Scientist: How does a binder grip a site where greasy aromatic and methionine side chains lie among lysines and an arginine, much of it on loops? The target is a DinB-like domain-containing protein from Bacteroidota, and the binder is a 75-residue minibinder.

Target sequence: MLRMVDIIHHRESIFEQLRKLDADKKPEFGVMTPQHMVEHLAYVVRFSNGKLPQKLHYRDEKAEKFKQYTIYTDRELMPGFKAPMLGDEPARLVHTDINAALANLHQELEDFDAFFANMPDAKPVSPTLGELDYKEWVIFHNKHFKHHLKQFGLA

Starting binder: SNIFAGYKGQLRALEEKLREIFDTLGDVMSRAQHKGVVRGTAEELGLPKEVTDALIEQFEKSTVDEFLDYLRRLQ

Computed backbone of the complex, before any changes:
């Protein structure tokens, strides 16, 4: 199985796989449907592309510990960790079907690229990790995408 | 018969992963976050719902350290 080390920079391969995903496939863990997962990824990408700015939800000391763990180790994201802005249930779906949700996710990633091309020194706030620069956001998104791809047997 | 029988490998992996996480981040996580990580990690390791639910029930009665010791005793 190929390693999914740089998903964000090789996104075309992931979209090829996601377009083939059965919309009714059951997750290997958690409770999300495939469309909930795609919409969740897009929602979180919006934190980093200027379209949905966030404020930090933790005290600085807590956020720094999570940042060191998440960004500056090789550890995967913690399964089952609930960020404070997320509820216990998957958010309501916004798109009519998974194909519309995938088109939106693709656009959010294009907007991420454009945002940092325009503002290379920007540090959009992660609600749990604090300010992240471009390289730190790429690391986070790679881990976040990998986590959810594993949820459906794609990583 | 014991519902944990046959899962010693997964229980050992669960304890190891939880010790790593909680030793690093445990003091900055809420109790709800601790519980979510226990459940999520058990599910990722393939423990069935019956076993995972029993582990969560025990977790709710325990401190983190007591729960980790409990997992060790199940091995």
């Amino acid at each position: 199985m190929l390693r999914m080390v740089d998903i964000i920079h090789h996104r075309e391969s992931i979209f090829e796989q996601l377009r083939k995903l059965d919309a009714d496939k059951k997750p290997e863990f958690g409770v999300m449907t495939p469309q909930h997962m795609v919409e969740h990824l897009a929602y979180v990408v919006r934190f980093s592309n200027g379209k949905l700015p966030q404020k930090l939800h933790y005290r600085d000391e807590k956020a720094e510990k999570f940042k060191q763990y998440t960004i500056y180790t090789d550890r995967e994201l913690m399964p089952g960790f609930k960020a404070p802005m997320l509820g216990d249930e998957p958010a309501r779906l916004v798109h009519t079907d998974i194909n519309a949700a995938l088109a939106n996710l693709h656009q959010e990633l294009e907007d991420f690229d454009a945002f940092f091309a325009n503002m290379p020194d920007a540090k959009p706030v992660s609600p749990t990790l604090g300010e992240l620069d471009y390289k730190e956001w790429v690391i986070f998104h790679n881990k976040h995408f990998k986590h959810h791809l594993k949820q459906f047997g794609l990583a | 018969s014991n519902i944990f029988a046959g899962y010693k490998g997964q229980l050992r992996a669960l304890e190891e992963k939880l010790r790593e996480i909680f030793d690093t981040l445990g003091d900055v996580m809420s109790r709800a976050q601790h519980k979510g990580v226990v459940r999520g990690t058990a599910e990722e390791l393939g423990l069935p719902k019956e076993v995972t639910d029993a582990l969560i029930e025990q977790f709710e009665k325990s401190t983190v350290d007591e729960f980790l010791d409990y997992l060790r005793r199940l091995q």

Colleague: Every structure here is modeled, and every binding effect is predicted rather than measured. The binder meets the site with helix 1, helix 2 and the loop between them.

Scientist: Characterise the binding outcome of V37I.

Colleague: Improved binding is predicted, so it becomes the baseline. In helix 2, valine touches target M78 and F81, while isoleucine touches only F81. Binder M29 shifts onto target M78, and binder Q33 gains a hydrogen bond to target K62, so the benefit may come from repacking.

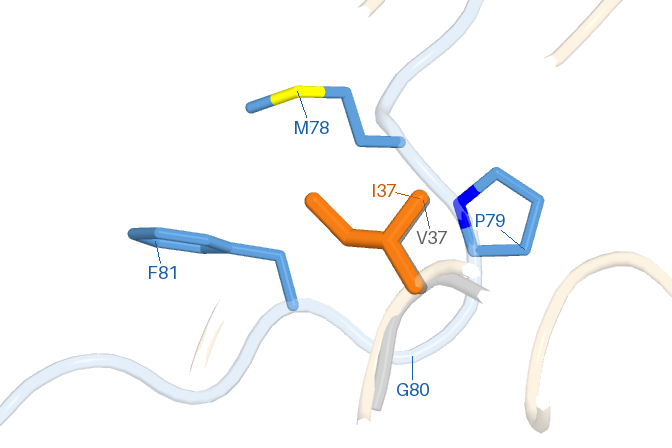
V37I beside target M78 and F81, with the old side chain gray, the new one orange and target residues blue. Here and below, any dashes link polar atoms that lie close in one sampled model; the discussion ignores those that don't recur across predictions.

Scientist: Is L25F/Q33E harmful or helpful?

Colleague: Neither, by prediction, so the baseline stays. In helix 1, phenylalanine covers the same target residues as leucine: K65, F66, Y69 and M78. Glutamate trades the hydrogen bond to target K62 for a salt bridge and touches target F81, without net benefit.

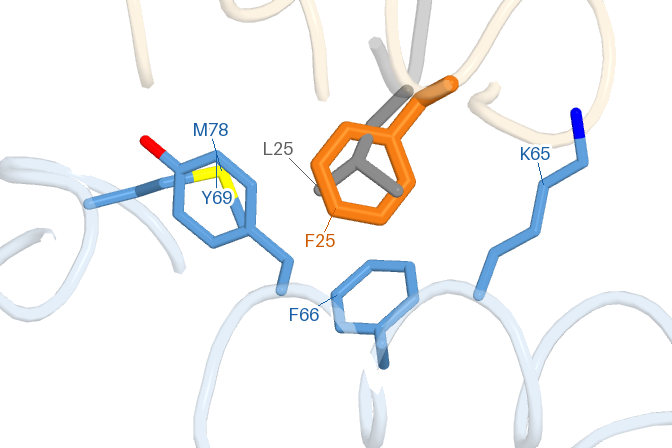
L25F with target K65, F66, Y69 and M78.

Scientist: Does K17R/M29R strengthen or weaken the complex?

Colleague: It is predicted to weaken it greatly, leaving no reliable pose. Binder K17, in helix 1, only grazes target P79, but the loop's M29 rests against target F66 and M78. A charge in that greasy patch may be costly, though neither mutation is isolated.

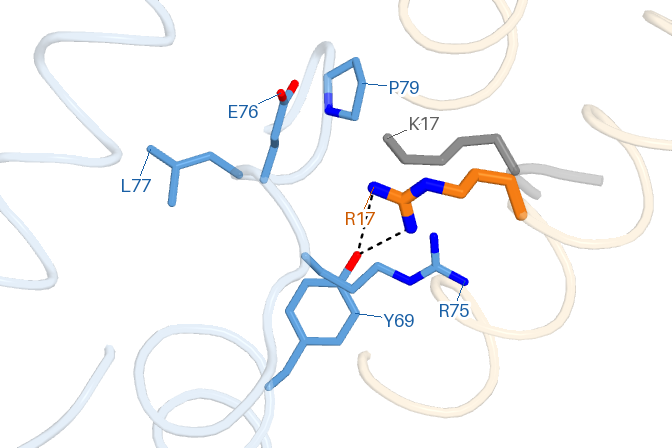
K17R with target R75, E76 and P79.

Scientist: Does Q33W leave binding intact?

Colleague: No, predicted binding falls sharply. Glutamine hydrogen-bonds to target Y58 and K62. Tryptophan may be too bulky there, but its placement is too uncertain to tell.

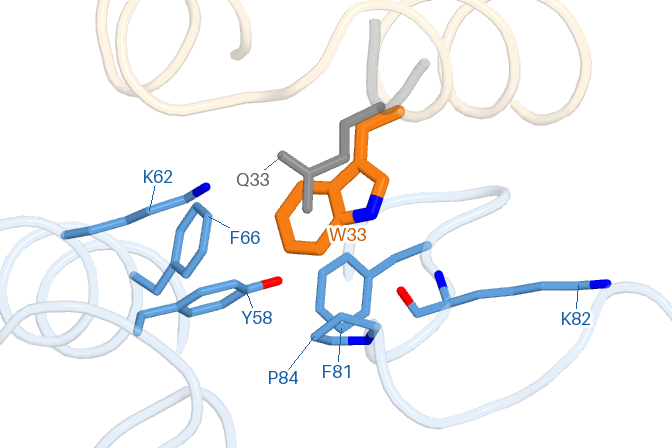
Q33W with target Y58, K62 and F81.

Scientist: What is the outcome of E20A/M29Y?

Colleague: Severely impaired binding is predicted, with no dependable arrangement. Alanine cannot keep helix 1's salt bridge to target R75, and rigid tyrosine may fit poorly where flexible methionine sits. Either could be responsible.

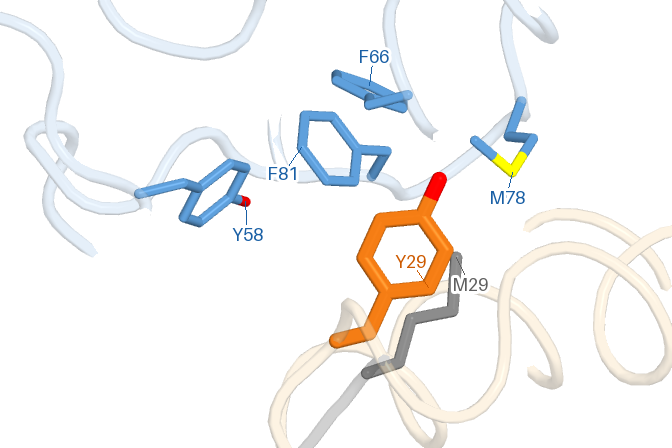
M29Y with target F66, M78 and F81.

Scientist: Does H34M help or harm?

Colleague: Neither, in the model. Both side chains lack steady target contact at this helix 2 position, and the baseline keeps histidine.

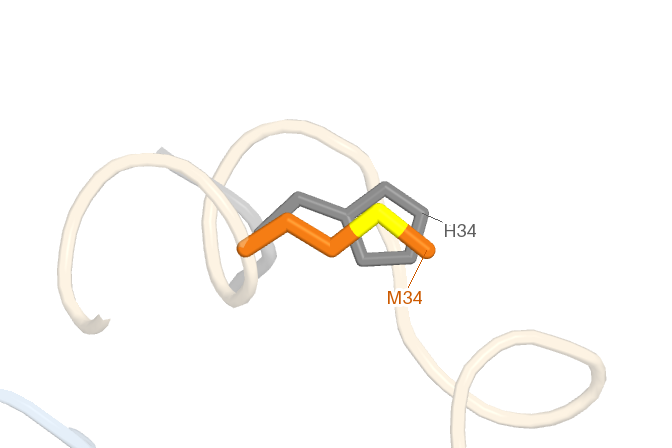
H34M, with no target residue close enough to draw.

Scientist: Does I21T strengthen or weaken the complex?

Colleague: Weakens it, by prediction. In helix 1, threonine keeps isoleucine's contact with target M78 and adds a hydrogen bond to target Y69. That bond may not repay the lost nonpolar surface, and binder M29 also slips off target M78.

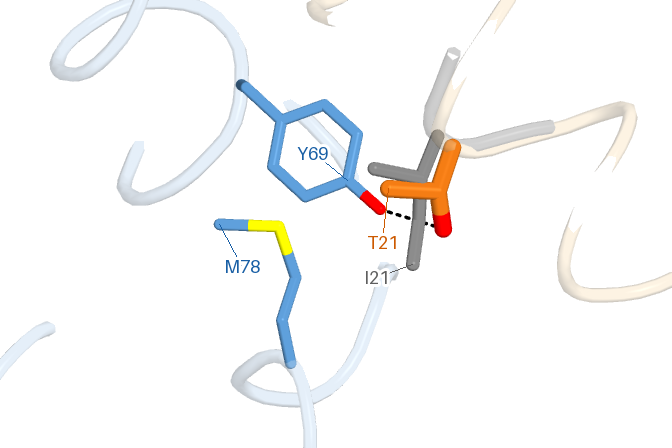
I21T with target Y69 and M78.

Scientist: Does binding survive E43K intact?

Colleague: No, a large loss is predicted. The helix 2 glutamate skims target F29 and G30, and lysine merely brushes target E28, which explains little. The charge reversal may unsettle the wider interface, since binder M29 leaves target F66 and M78, and binder Q33 loses its bond to target Y58.

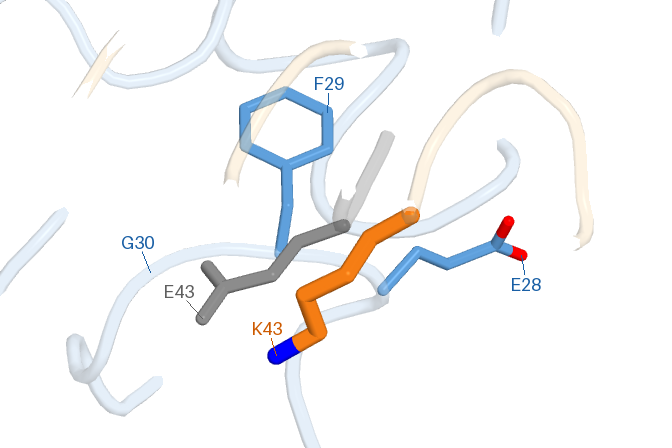
E43K with target E28, F29 and G30.

Scientist: Characterise the outcome of I21M/L25V.

Colleague: Impaired binding is expected. Methionine still meets target M78, but valine loses leucine's reach to target K65 and F66. The shorter side chain is a plausible cause, though the mutations come together.

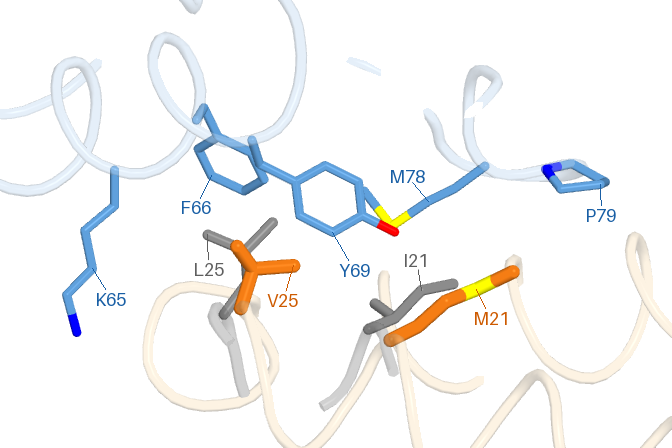
I21M/L25V with target K65, F66, Y69 and M78.

Scientist: Is K17Q/I37V harmful or helpful?

Colleague: Harmful, the prediction suggests. Glutamine gives up a faint touch on target P79. Valine regains target M78, while binder Q33 loses its bond to target K62. This fits undoing the earlier gain, although K17Q may contribute.

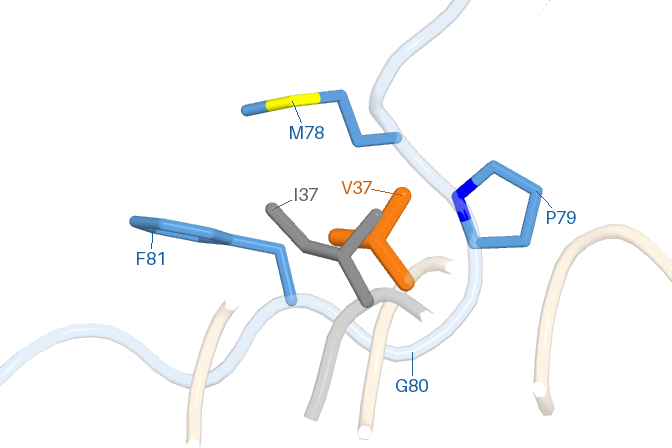
I37V with target M78 and F81.

Scientist: Does E20D/T24H make the complex stronger or weaker?

Colleague: Stronger, as modeled, and this mutant becomes the baseline. Aspartate keeps the salt bridge to target R75 but no longer lies against it. One helical turn along, histidine retains threonine's contact with target Y69 and adds packing and a hydrogen bond to R75. The pair may hold that arginine better together.

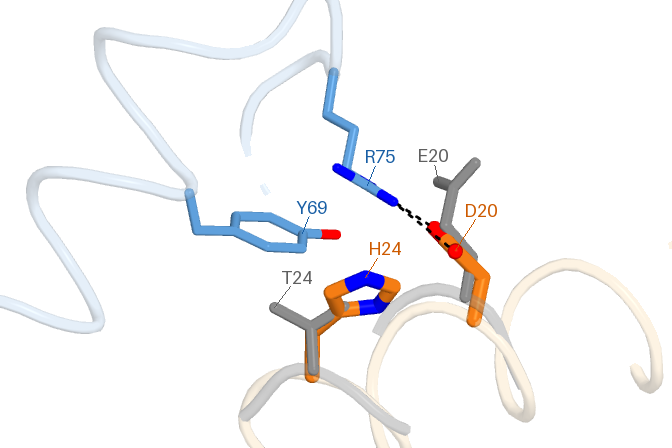
E20D/T24H with target Y69 and R75.

Scientist: On this baseline, does I37V leave binding intact?

Colleague: Yes, predicted binding is essentially untouched, and isoleucine stays. Both side chains now reach target M78 and F81, so isoleucine's earlier advantage seems to depend on its surroundings.

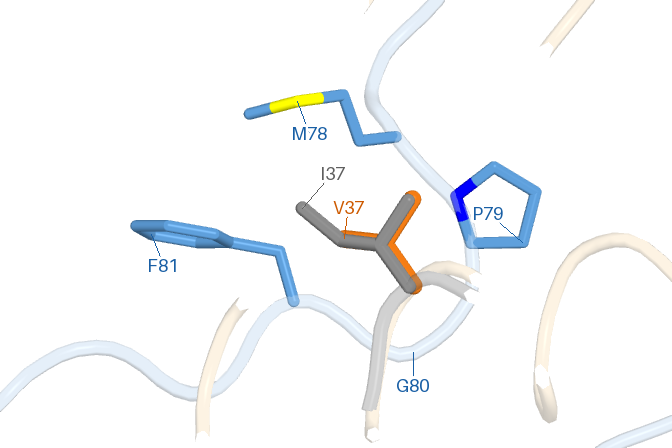
I37V with target M78, P79, G80 and F81.

Scientist: How does binding fare with S30T/E44M?

Colleague: It is predicted to improve, making this the baseline. Binder loop position 30 has no steady target contact either way. In helix 2, methionine keeps glutamate's contacts with target F29 and P79, sacrificing a salt bridge to target K150 but removing a like charge near target E76. A nonpolar side chain probably suits that spot, though S30T could matter too.

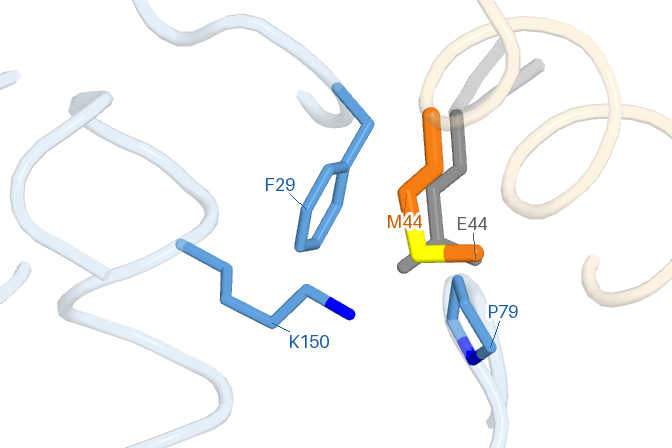
E44M with target F29, P79 and K150.

Scientist: Is D20W/V28Y helpful or harmful?

Colleague: Very harmful, by prediction. Tryptophan lies against target Y69 and R75, but the salt bridge disappears, as do binder H24's contacts with both. In the binder loop, tyrosine keeps the backbone hydrogen bond to target K62 but leaves target F66 for E61 and K65. The new contacts apparently cannot replace the old.

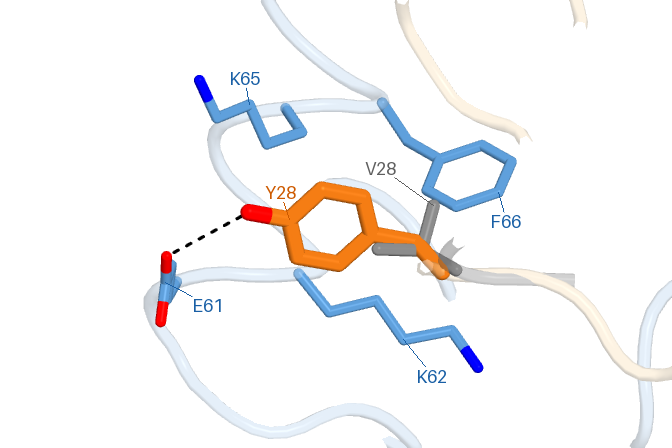
V28Y with target E61, K62, K65 and F66.

Scientist: Does V28F/E43M strengthen or weaken the complex?

Colleague: Weakens it, in the model. Phenylalanine also abandons target F66, while methionine keeps target F29 but loses glutamate's hydrogen bond to the target G30 backbone. Binder D27 loses its salt bridge to target K65, and binder M29 loses target F66 and M78. The ring may displace the loop, but either mutation could contribute.

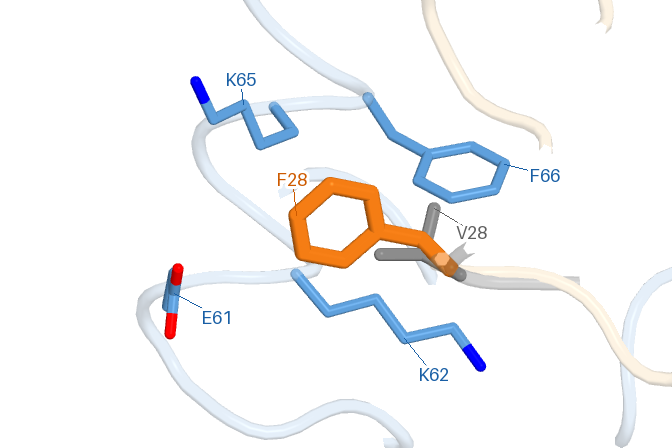
V28F with target E61, K62, K65 and F66.

Scientist: Does D20E/M44Q leave binding intact?

Colleague: No, it impairs predicted binding. Glutamate keeps the salt bridge and leans on target R75, while binder H24 stops packing there. Glutamine touches target F29 and P79 as methionine does, but its polar tip may suit them less. The two effects cannot be separated.

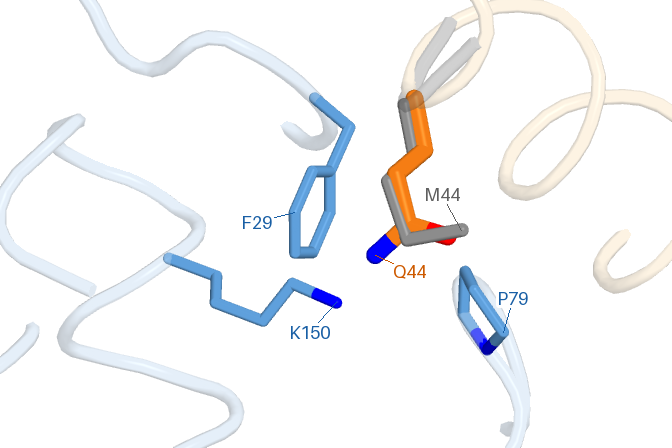
M44Q with target F29, P79 and K150.

Scientist: Which design is best overall?

Colleague: The one carrying E20D/T24H/S30T/V37I/E44M. It is predicted to bind far better than the start, with a confidently modeled interface.

Final binder: SNIFAGYKGQLRALEEKLRDIFDHLGDVMTRAQHKGIVRGTAEMLGLPKEVTDALIEQFEKSTVDEFLDYLRRLQ

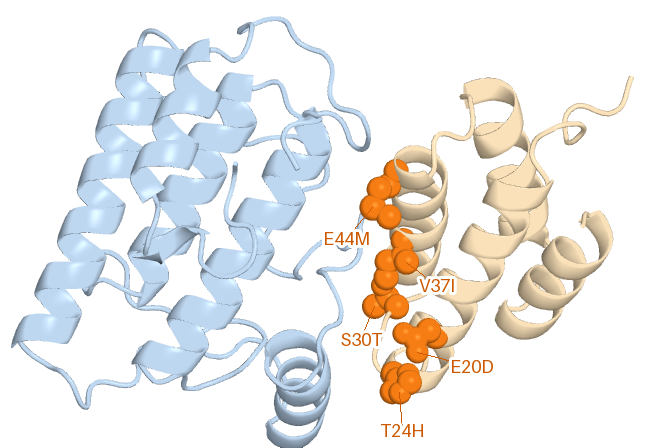
The final complex, with the target pale blue, the binder pale orange and side chains that differ from the start as orange spheres.

Scientist: What does this target want from a binder?

Colleague: The predictions favor a nonpolar center, with binder I21, L25, V28, M29 and I37 covering target F66, Y69, M78 and F81. Position 25 seems to need at least leucine's reach and position 28 a compact side chain, while 37 accepts isoleucine or, in some surroundings, valine. Methionine at 44 extends the packing to target F29 and P79.

Around that center, they favor well-placed polar groups: binder D20 and H24 on target R75, binder D27 on target K65, and binder Q33 and E43 on the target backbone at K82 and G30, respectively.

They argue against threonine at binder position 21, tryptophan at 33 and lysine at 43. Less certainly, because those mutations come paired, they also disfavor losing the acid at 20, aromatic rings at 28, and arginine or tyrosine at 29.